# Design review: a minibinder against a HIT family protein

The target is a HIT family protein from Eubacteriales.

Target sequence: MSCIFCKILNGDIPSNKVFENDNFIAILDAFPANEGHTLVIPKKHFENIFEIDEEVLKEGYAIAKRIASSIKKSLNIENINILQNNGVLAGQTVNHFHIHVIPRLENDTVVMKSTPISIDNEKIKQIMLDIKNNI

Starting binder sequence: MGFNALPGSEEERRIKAEGFYDIVLAYFLRREGRMPTPEELRAAAEELMESFSERYREVAMELFLEEMRRRLAQ

Here is the predicted structure of the unmutated complex.
Amino acid sequence: MSCIFCKILNGDIPSNKVFENDNFIAILDAFPANEGHTLVIPKKHFENIFEIDEEVLKEGYAIAKRIASSIKKSLNIENINILQNNGVLAGQTVNHFHIHVIPRLENDTVVMKSTPISIDNEKIKQIMLDIKNNI
Amino acid sequence: MGFNALPGSEEERRIKAEGFYDIVLAYFLRREGRMPTPEELRAAAEELMESFSERYREVAMELFLEEMRRRLAQ
């Protein structure tokens, strides 16, 4: 496997591990947005949310909660983003599923912006039905 | 969010360039136990970045090559 996260898991690339169990590792991000920025990474290679097994997905978010709680307590951080990106437009840079746990600080450089769009009521109903019918 | 594939500032580009170089070098050293040639280091970078999204891989490789050239000039 030529995935950078798989090579970290094999011990071929050094990392700063904060958690490990049979199915997961959690490591500090090599390019952190803020101190304590942590990645929760399944040991099995899944590319994204569409490929990952549901039970593994559930465990991953439970671990993210534990990591976030540890950061809050140990680093005295009150605000945290949990982020998981799927696809290049959504900001996924490594094609191995991973959950970001990002501590937030006053005046940090993390930017999350959007402009609301307007959608007429008939189109809203169509979108709702399309999603509902394909769950 | 600083998770966009494209670095914005010159400082951000430099930090990532140095970081990618150091990661690739650490990978090679751990596997081979010796210093790489420039060609070997480039090949290791290509291997590691294969799992990057296409857009990010291009940027990451550009930054790695910039840093490799800078270190060779020293």

All structures and binding outcomes here are computed predictions, not measurements.

## The binder's loops and neighbouring helices

Variant 1 makes the change F52->L in the loop between binder helices 2 and 3, and the predicted effect is neutral. The phenylalanine lies against target I4 and V94, while the smaller leucine keeps only V94, and binder E50 loses its hydrogen bond to target S2. Another hydrophobic side chain seems adequate here, but the starting sequence remains the working design.

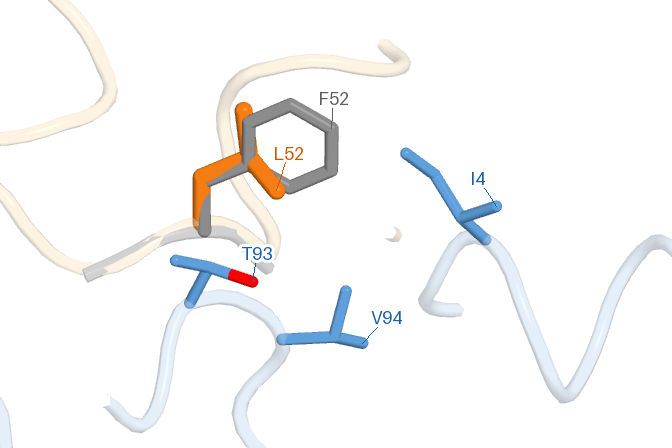
F52->L beside target I4, T93 and V94, with the old side chain in gray, the new one in orange and target residues in blue. Throughout, dashed lines are the polar contacts of just the one model drawn; only those that persist from model to model count as bonds in the text.

Variant 2, F3->E/R30->Y/Y56->N, is expected to be a much weaker binder. In the working design, F3 meets target L83 and I102, R30 hydrogen-bonds to the backbone of target G11 and lies along D12 and P14, and Y56 touches target T93. The variant cannot be placed reliably on the target. A charge among hydrophobic residues is a plausible cost, though any of the three changes could be responsible.

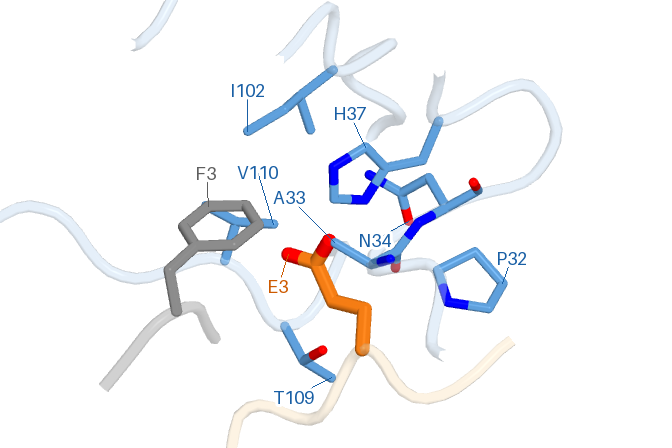
F3->E, with the variant overlaid on the working design's pose, near target A33, H37, I102 and V110.

Variant 3 carries S51->M alone, and its predicted effect is negative. This loop serine sits against target C3, hydrogen-bonds to the backbone of target I4 and pairs backbone to backbone with target N95. With methionine, no dependable binding arrangement emerges. The longer side chain lacks a hydroxyl and probably crowds a spot where the chains run close together.

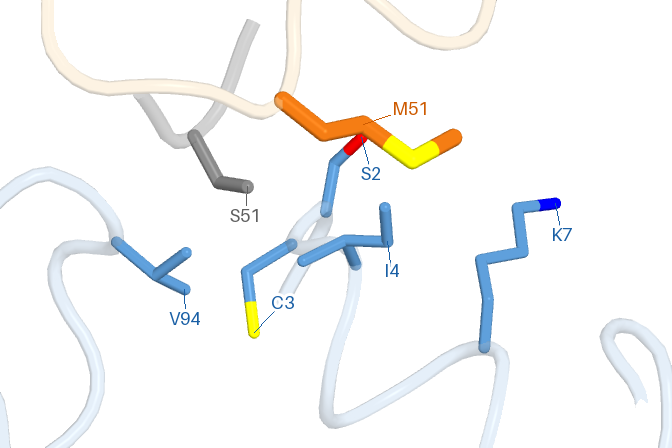
S51->M with target S2, C3, I4, K7 and V94.

With A5->S in the binder's N-terminal loop, variant 4 is expected to bind about as well as the working design. Alanine only grazes target T93, and serine finds no lasting partner, as befits a peripheral position. Binder R55 also leaves target V88 without evident cost. The change is not kept.

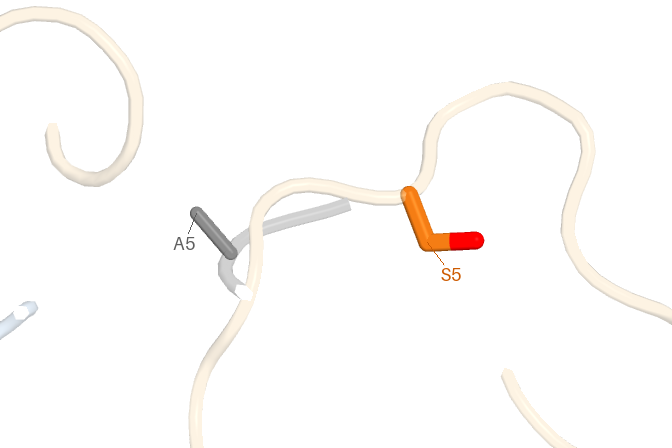
A5->S, with the old binder overlaid on the new pose and no target residue near enough to draw.

Variant 5 combines A26->V/F52->I/Y56->D, for a strongly negative predicted effect. The original residues contact target P14, the I4/V94 pair and T93, respectively, but the variant's placement is too uncertain to give new contacts. Beta-branched side chains may fit poorly, or aspartate may be a poor substitute for the tyrosine ring.

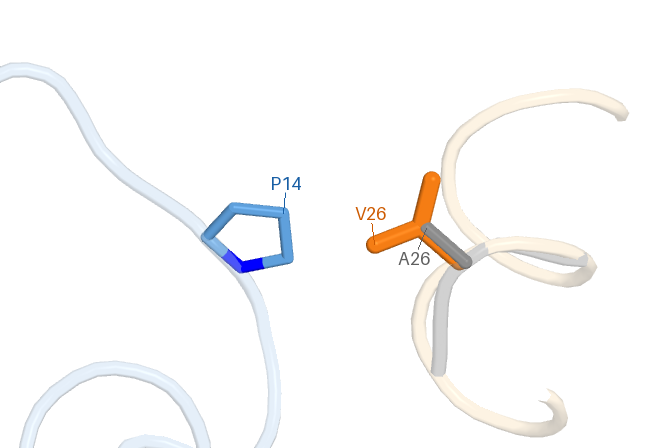
A26->V beside target P14, with the variant superimposed on the working design's pose.

## The N-terminal loop and its partners across the interface

Variant 6, F3->V/I15->E/F20->V, is expected to be a far weaker binder. Beforehand, binder F3 rests on target L83 and I102, while in helix 1 F20 meets target F31 and I15 just brushes it. No trustworthy pose results. Shrinking two aromatic residues and charging a third position removes much hydrophobic surface, which may explain the loss.

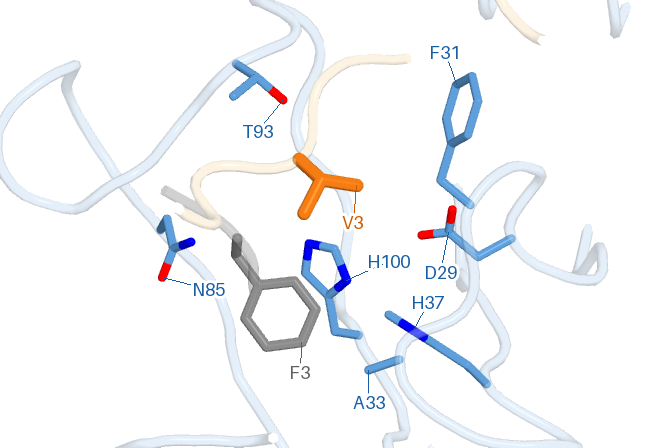
F3->V, overlaid on the working design's pose, near target D29, F31, H37, N85 and H100.

For variant 7, M1->I/R30->F/Y56->T, the predicted effect is large and negative. Binder M1 originally touches target V110, R30 reaches the target loop from G11 to P14, and Y56 meets target T93. Where the new residues sit is unresolved. Phenylalanine cannot supply arginine's hydrogen bond and threonine has less reach than tyrosine, but no single change can be blamed.

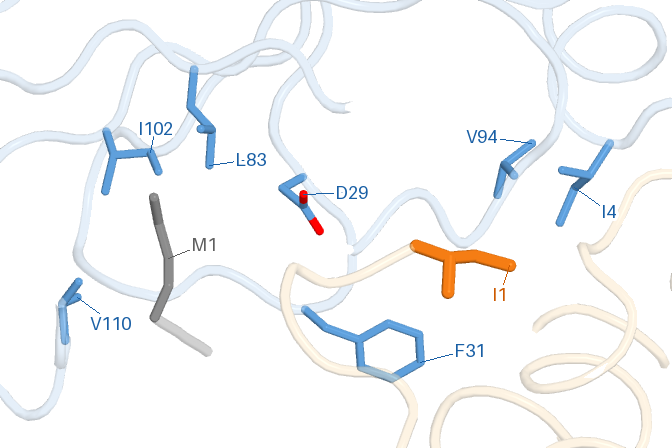
M1->I, superimposed on the working design's pose, with target F31, L83, I102 and V110 among the residues drawn.

Variant 8 introduces F3->Q/S51->L/R55->D and is expected to bind much more weakly. These changes affect the hydrophobic contact with target L83 and I102, the hydrogen bond to target I4 and the helix 3 contact with target V88. The complex cannot be modelled with confidence. Leucine at 51 may crowd the site, as suspected for methionine, though the other changes could contribute. The working design is still the starting sequence.

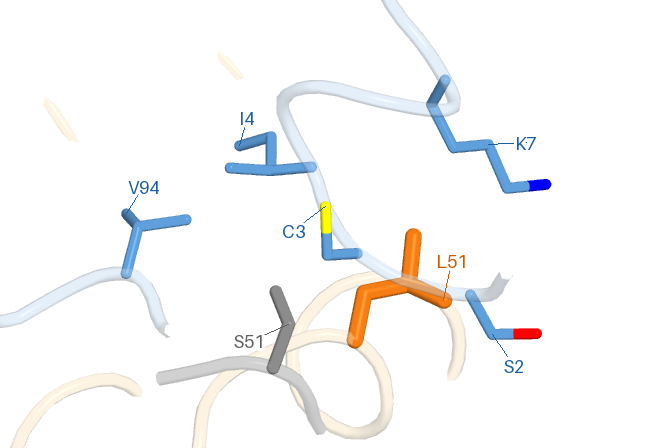
S51->L alongside target S2, C3, I4, K7 and V94.

## Around target F31, T93 and V110

Variant 9, K16->F/E50->K/S53->T, is expected to be a stronger binder. In helix 1, F16 contacts target F31 as lysine did, now offering one aromatic ring to another. In helix 2, K50 stays against target S2 but lacks glutamate's hydrogen bond. In the loop, T53 keeps serine's contact with target V88 and its backbone hydrogen bond to target T93, and adds packing against T93, plausibly through its extra methyl group.

Binder F20, E47 and R55 lose their packing with target F31, K7 and V88, respectively. This variant alone cannot say which change helps, and all three pass into the working design.

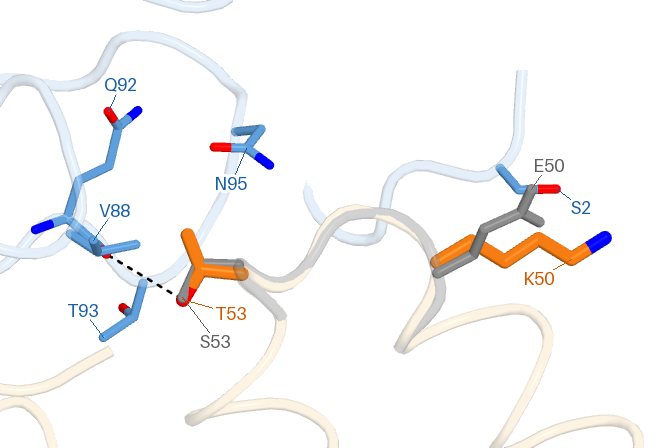
S53->T and E50->K with target S2, V88, Q92, T93 and N95.

Variant 10 applies F3->H, with an essentially neutral predicted effect. In the working design, F3 now nestles among target L83, I102, V110 and M112. Histidine lies against target A33 instead, and binder E47 gains a backbone hydrogen bond to target S2. The lost hydrophobic contacts would suggest a penalty, so the contacts do not fully explain this tolerance. F3 stays.

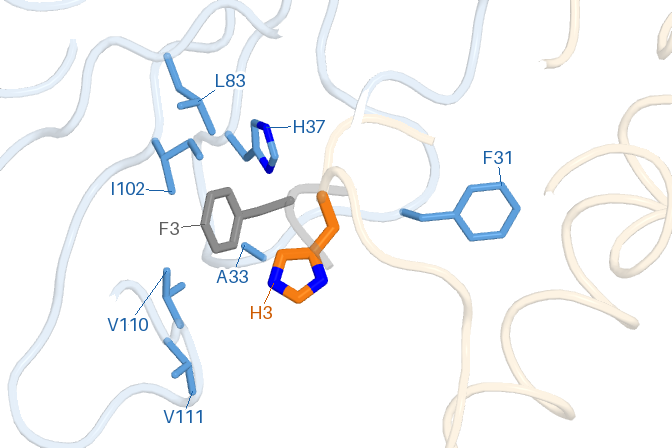
F3->H among target A33, H37, L83, I102 and V110.

Variant 11 makes the reversion T53->S and is expected to be a much weaker binder. Serine preserves the backbone hydrogen bond to target T93 but loses the packing against target V88 and T93, and binder K50 leaves target S2. New contacts from binder L48 to target I4, and from binder R55 and Y56 to target V88, do not compensate. This isolates the value of threonine, whose methyl group probably helps seat the loop. T53 is retained.

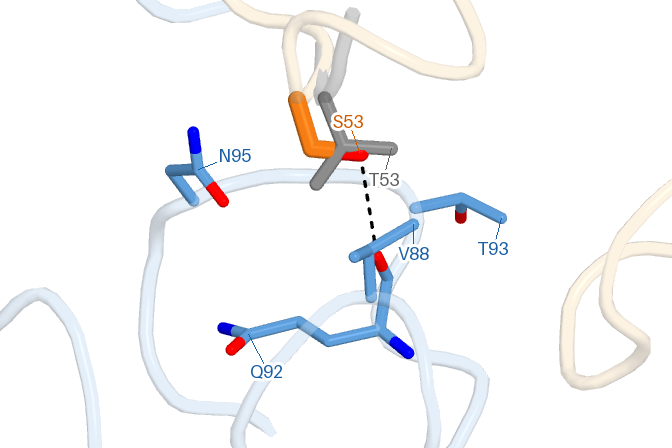
T53->S next to target V88, Q92, T93 and N95.

The changes in variant 12 are G2->L/I23->L/R30->K, and the predicted effect is negative. Binder position 2 trades a backbone hydrogen bond to target D29 for contact with target V110. In helix 1, position 23 keeps target I13 but shifts from F31 to I4. Binder K30 retains target D12 while losing P14 and the hydrogen bond to G11. The missing hydrogen bonds may account for the decline, and none of the changes is adopted.

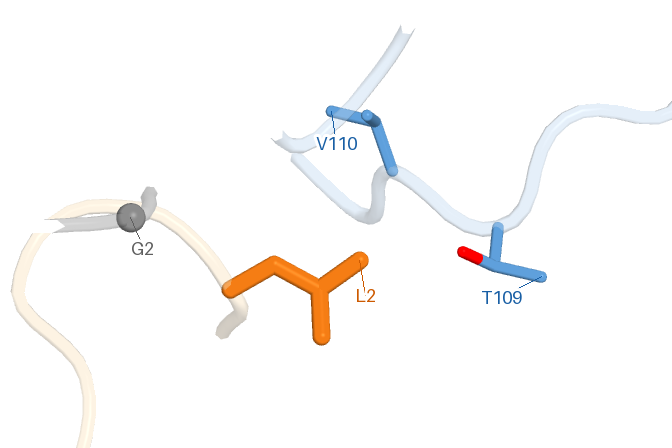
G2->L near target T109 and V110, with the old binder overlaid on the new pose.

## The target's N-terminal segment and adjoining surface

Variant 13 makes the reversion K50->E, and the predicted effect is positive. Both side chains lie against target S2, but glutamate also hydrogen-bonds to its backbone, and binder E47 adds a backbone hydrogen bond to the same residue. A carboxylate can accept a bond from a backbone NH, which lysine's amine cannot, and its charge may suit the nearby amino terminus. E50 joins F16 and T53 in the working design.

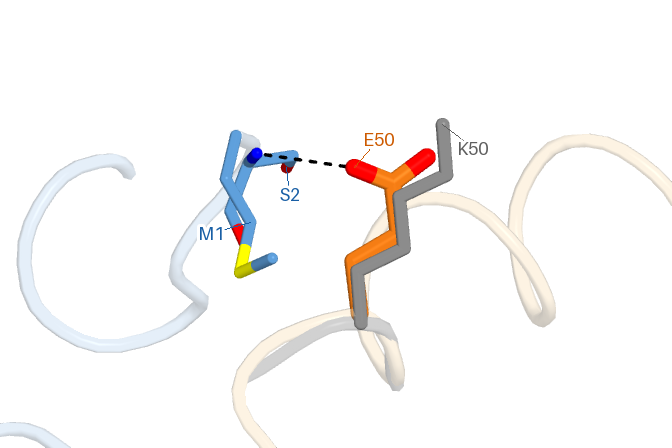
K50->E beside target M1 and S2.

Variant 14, F20->L in helix 1, is expected to be a weaker binder. Phenylalanine only skims target I4 and F31, whereas leucine makes firmer contact with F31. Elsewhere, binder T53 gains a hydrogen bond to the backbone of target Q92, and binder I23 loses target I13. These contacts give no clear explanation, though the ring may help position neighbouring binder residues. F20 is kept.

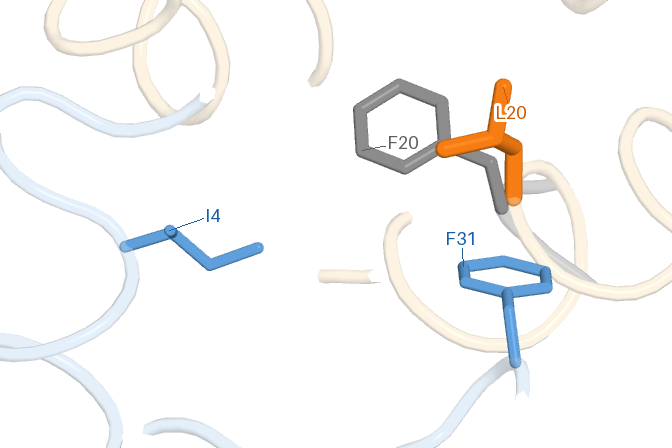
F20->L with target I4 and F31.

In variant 15, F3->A/F20->L/E47->R has a strongly negative predicted effect. Binder F3 had contacted target L83, H100, I102, V110 and M112, with a backbone hydrogen bond to N85; alanine merely brushes target A33 and H37. Binder L20 hardly reaches target F31. Reversing the charge at 47 removes the salt bridge with target K7, and binder positions 47, 50 and 51 all lose hydrogen bonds to target S2. Disruption at both sites probably adds up, and the variant is set aside.

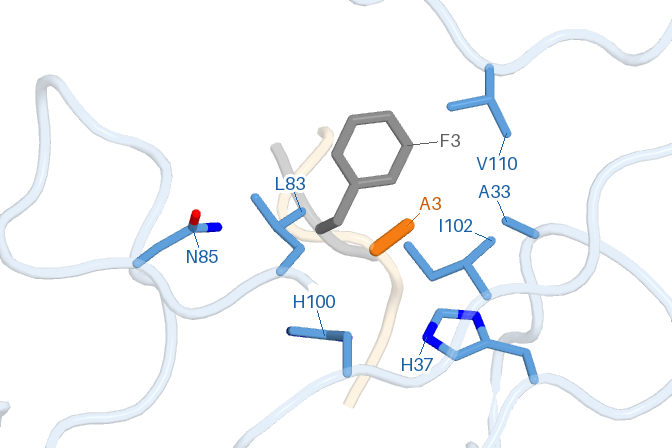
F3->A amid target L83, N85, H100, I102 and V110.

Variant 16, R30->N/F52->W/T53->S, is expected to bind far more weakly. Binder N30 hydrogen-bonds to the backbone of target D12 rather than G11, W52 keeps target V94 but exchanges I4 for T93, and S53 loses packing against target T93. The hydrogen bonds around target S2 also rearrange, and binder S51 loses its backbone pairing with that residue. Given variant 11, serine at 53 is a likely contributor, while the share of the other changes is unknown.

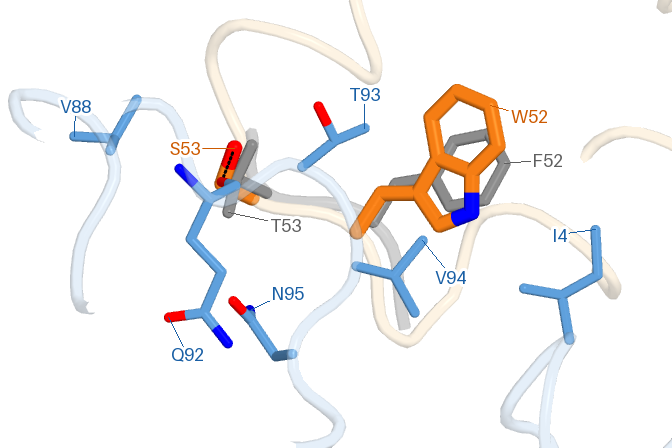
T53->S and F52->W with target I4, V88, Q92, T93, V94 and N95.

## The whole interface

The best design is variant 13, which differs from the start by K16->F/S53->T and is expected to be a much stronger binder, with a confidently modelled interface.

Final binder sequence: MGFNALPGSEEERRIFAEGFYDIVLAYFLRREGRMPTPEELRAAAEELMESFTERYREVAMELFLEEMRRRLAQ

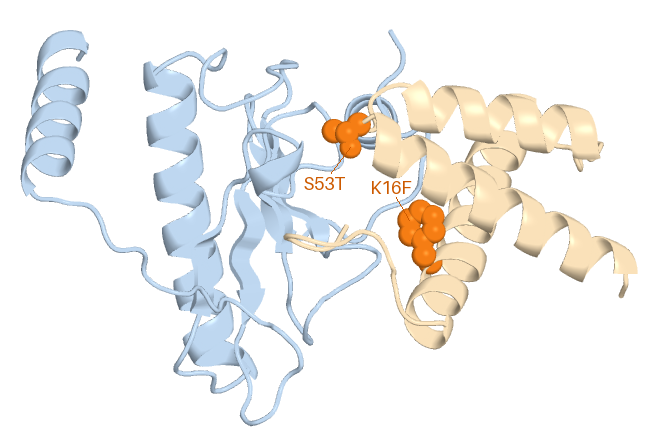
The final complex, with the target in pale blue, the binder in pale orange and the side chains changed by K16->F/S53->T as orange spheres.

The predictions favor a binder loop that hydrogen-bonds closely to the target backbone at S2, I4, T93 and N95. The clearest preference is threonine at binder position 53, against target V88 and T93. Position 51 favors a small hydroxyl side chain, position 52 accepts phenylalanine or leucine against target V94, and position 50 favors glutamate over lysine beside target S2.

Along the binder's helices, the favored design places F16 and I23 against target F31, A26 against target P14, and Y27 and L48 against target K7 and I13. Binder R30 bonds to the backbone of target G11, E47 pairs with target K7, and Y56 rests on target T93. None of these positions is tested alone, so their individual importance is inferred. Binder F20 is preferred to leucine despite little direct contact. Binder F3 occupies the hydrophobic patch around target L83 and I102, although histidine is tolerated.

The predictions argue against serine at binder position 53, bulky residues at 51, lysine at 50 and leucine at 20. With less certainty, because the evidence comes from combined changes, they also discourage non-aromatic residues at 3, a positive charge at 47, and replacing R30 or Y56.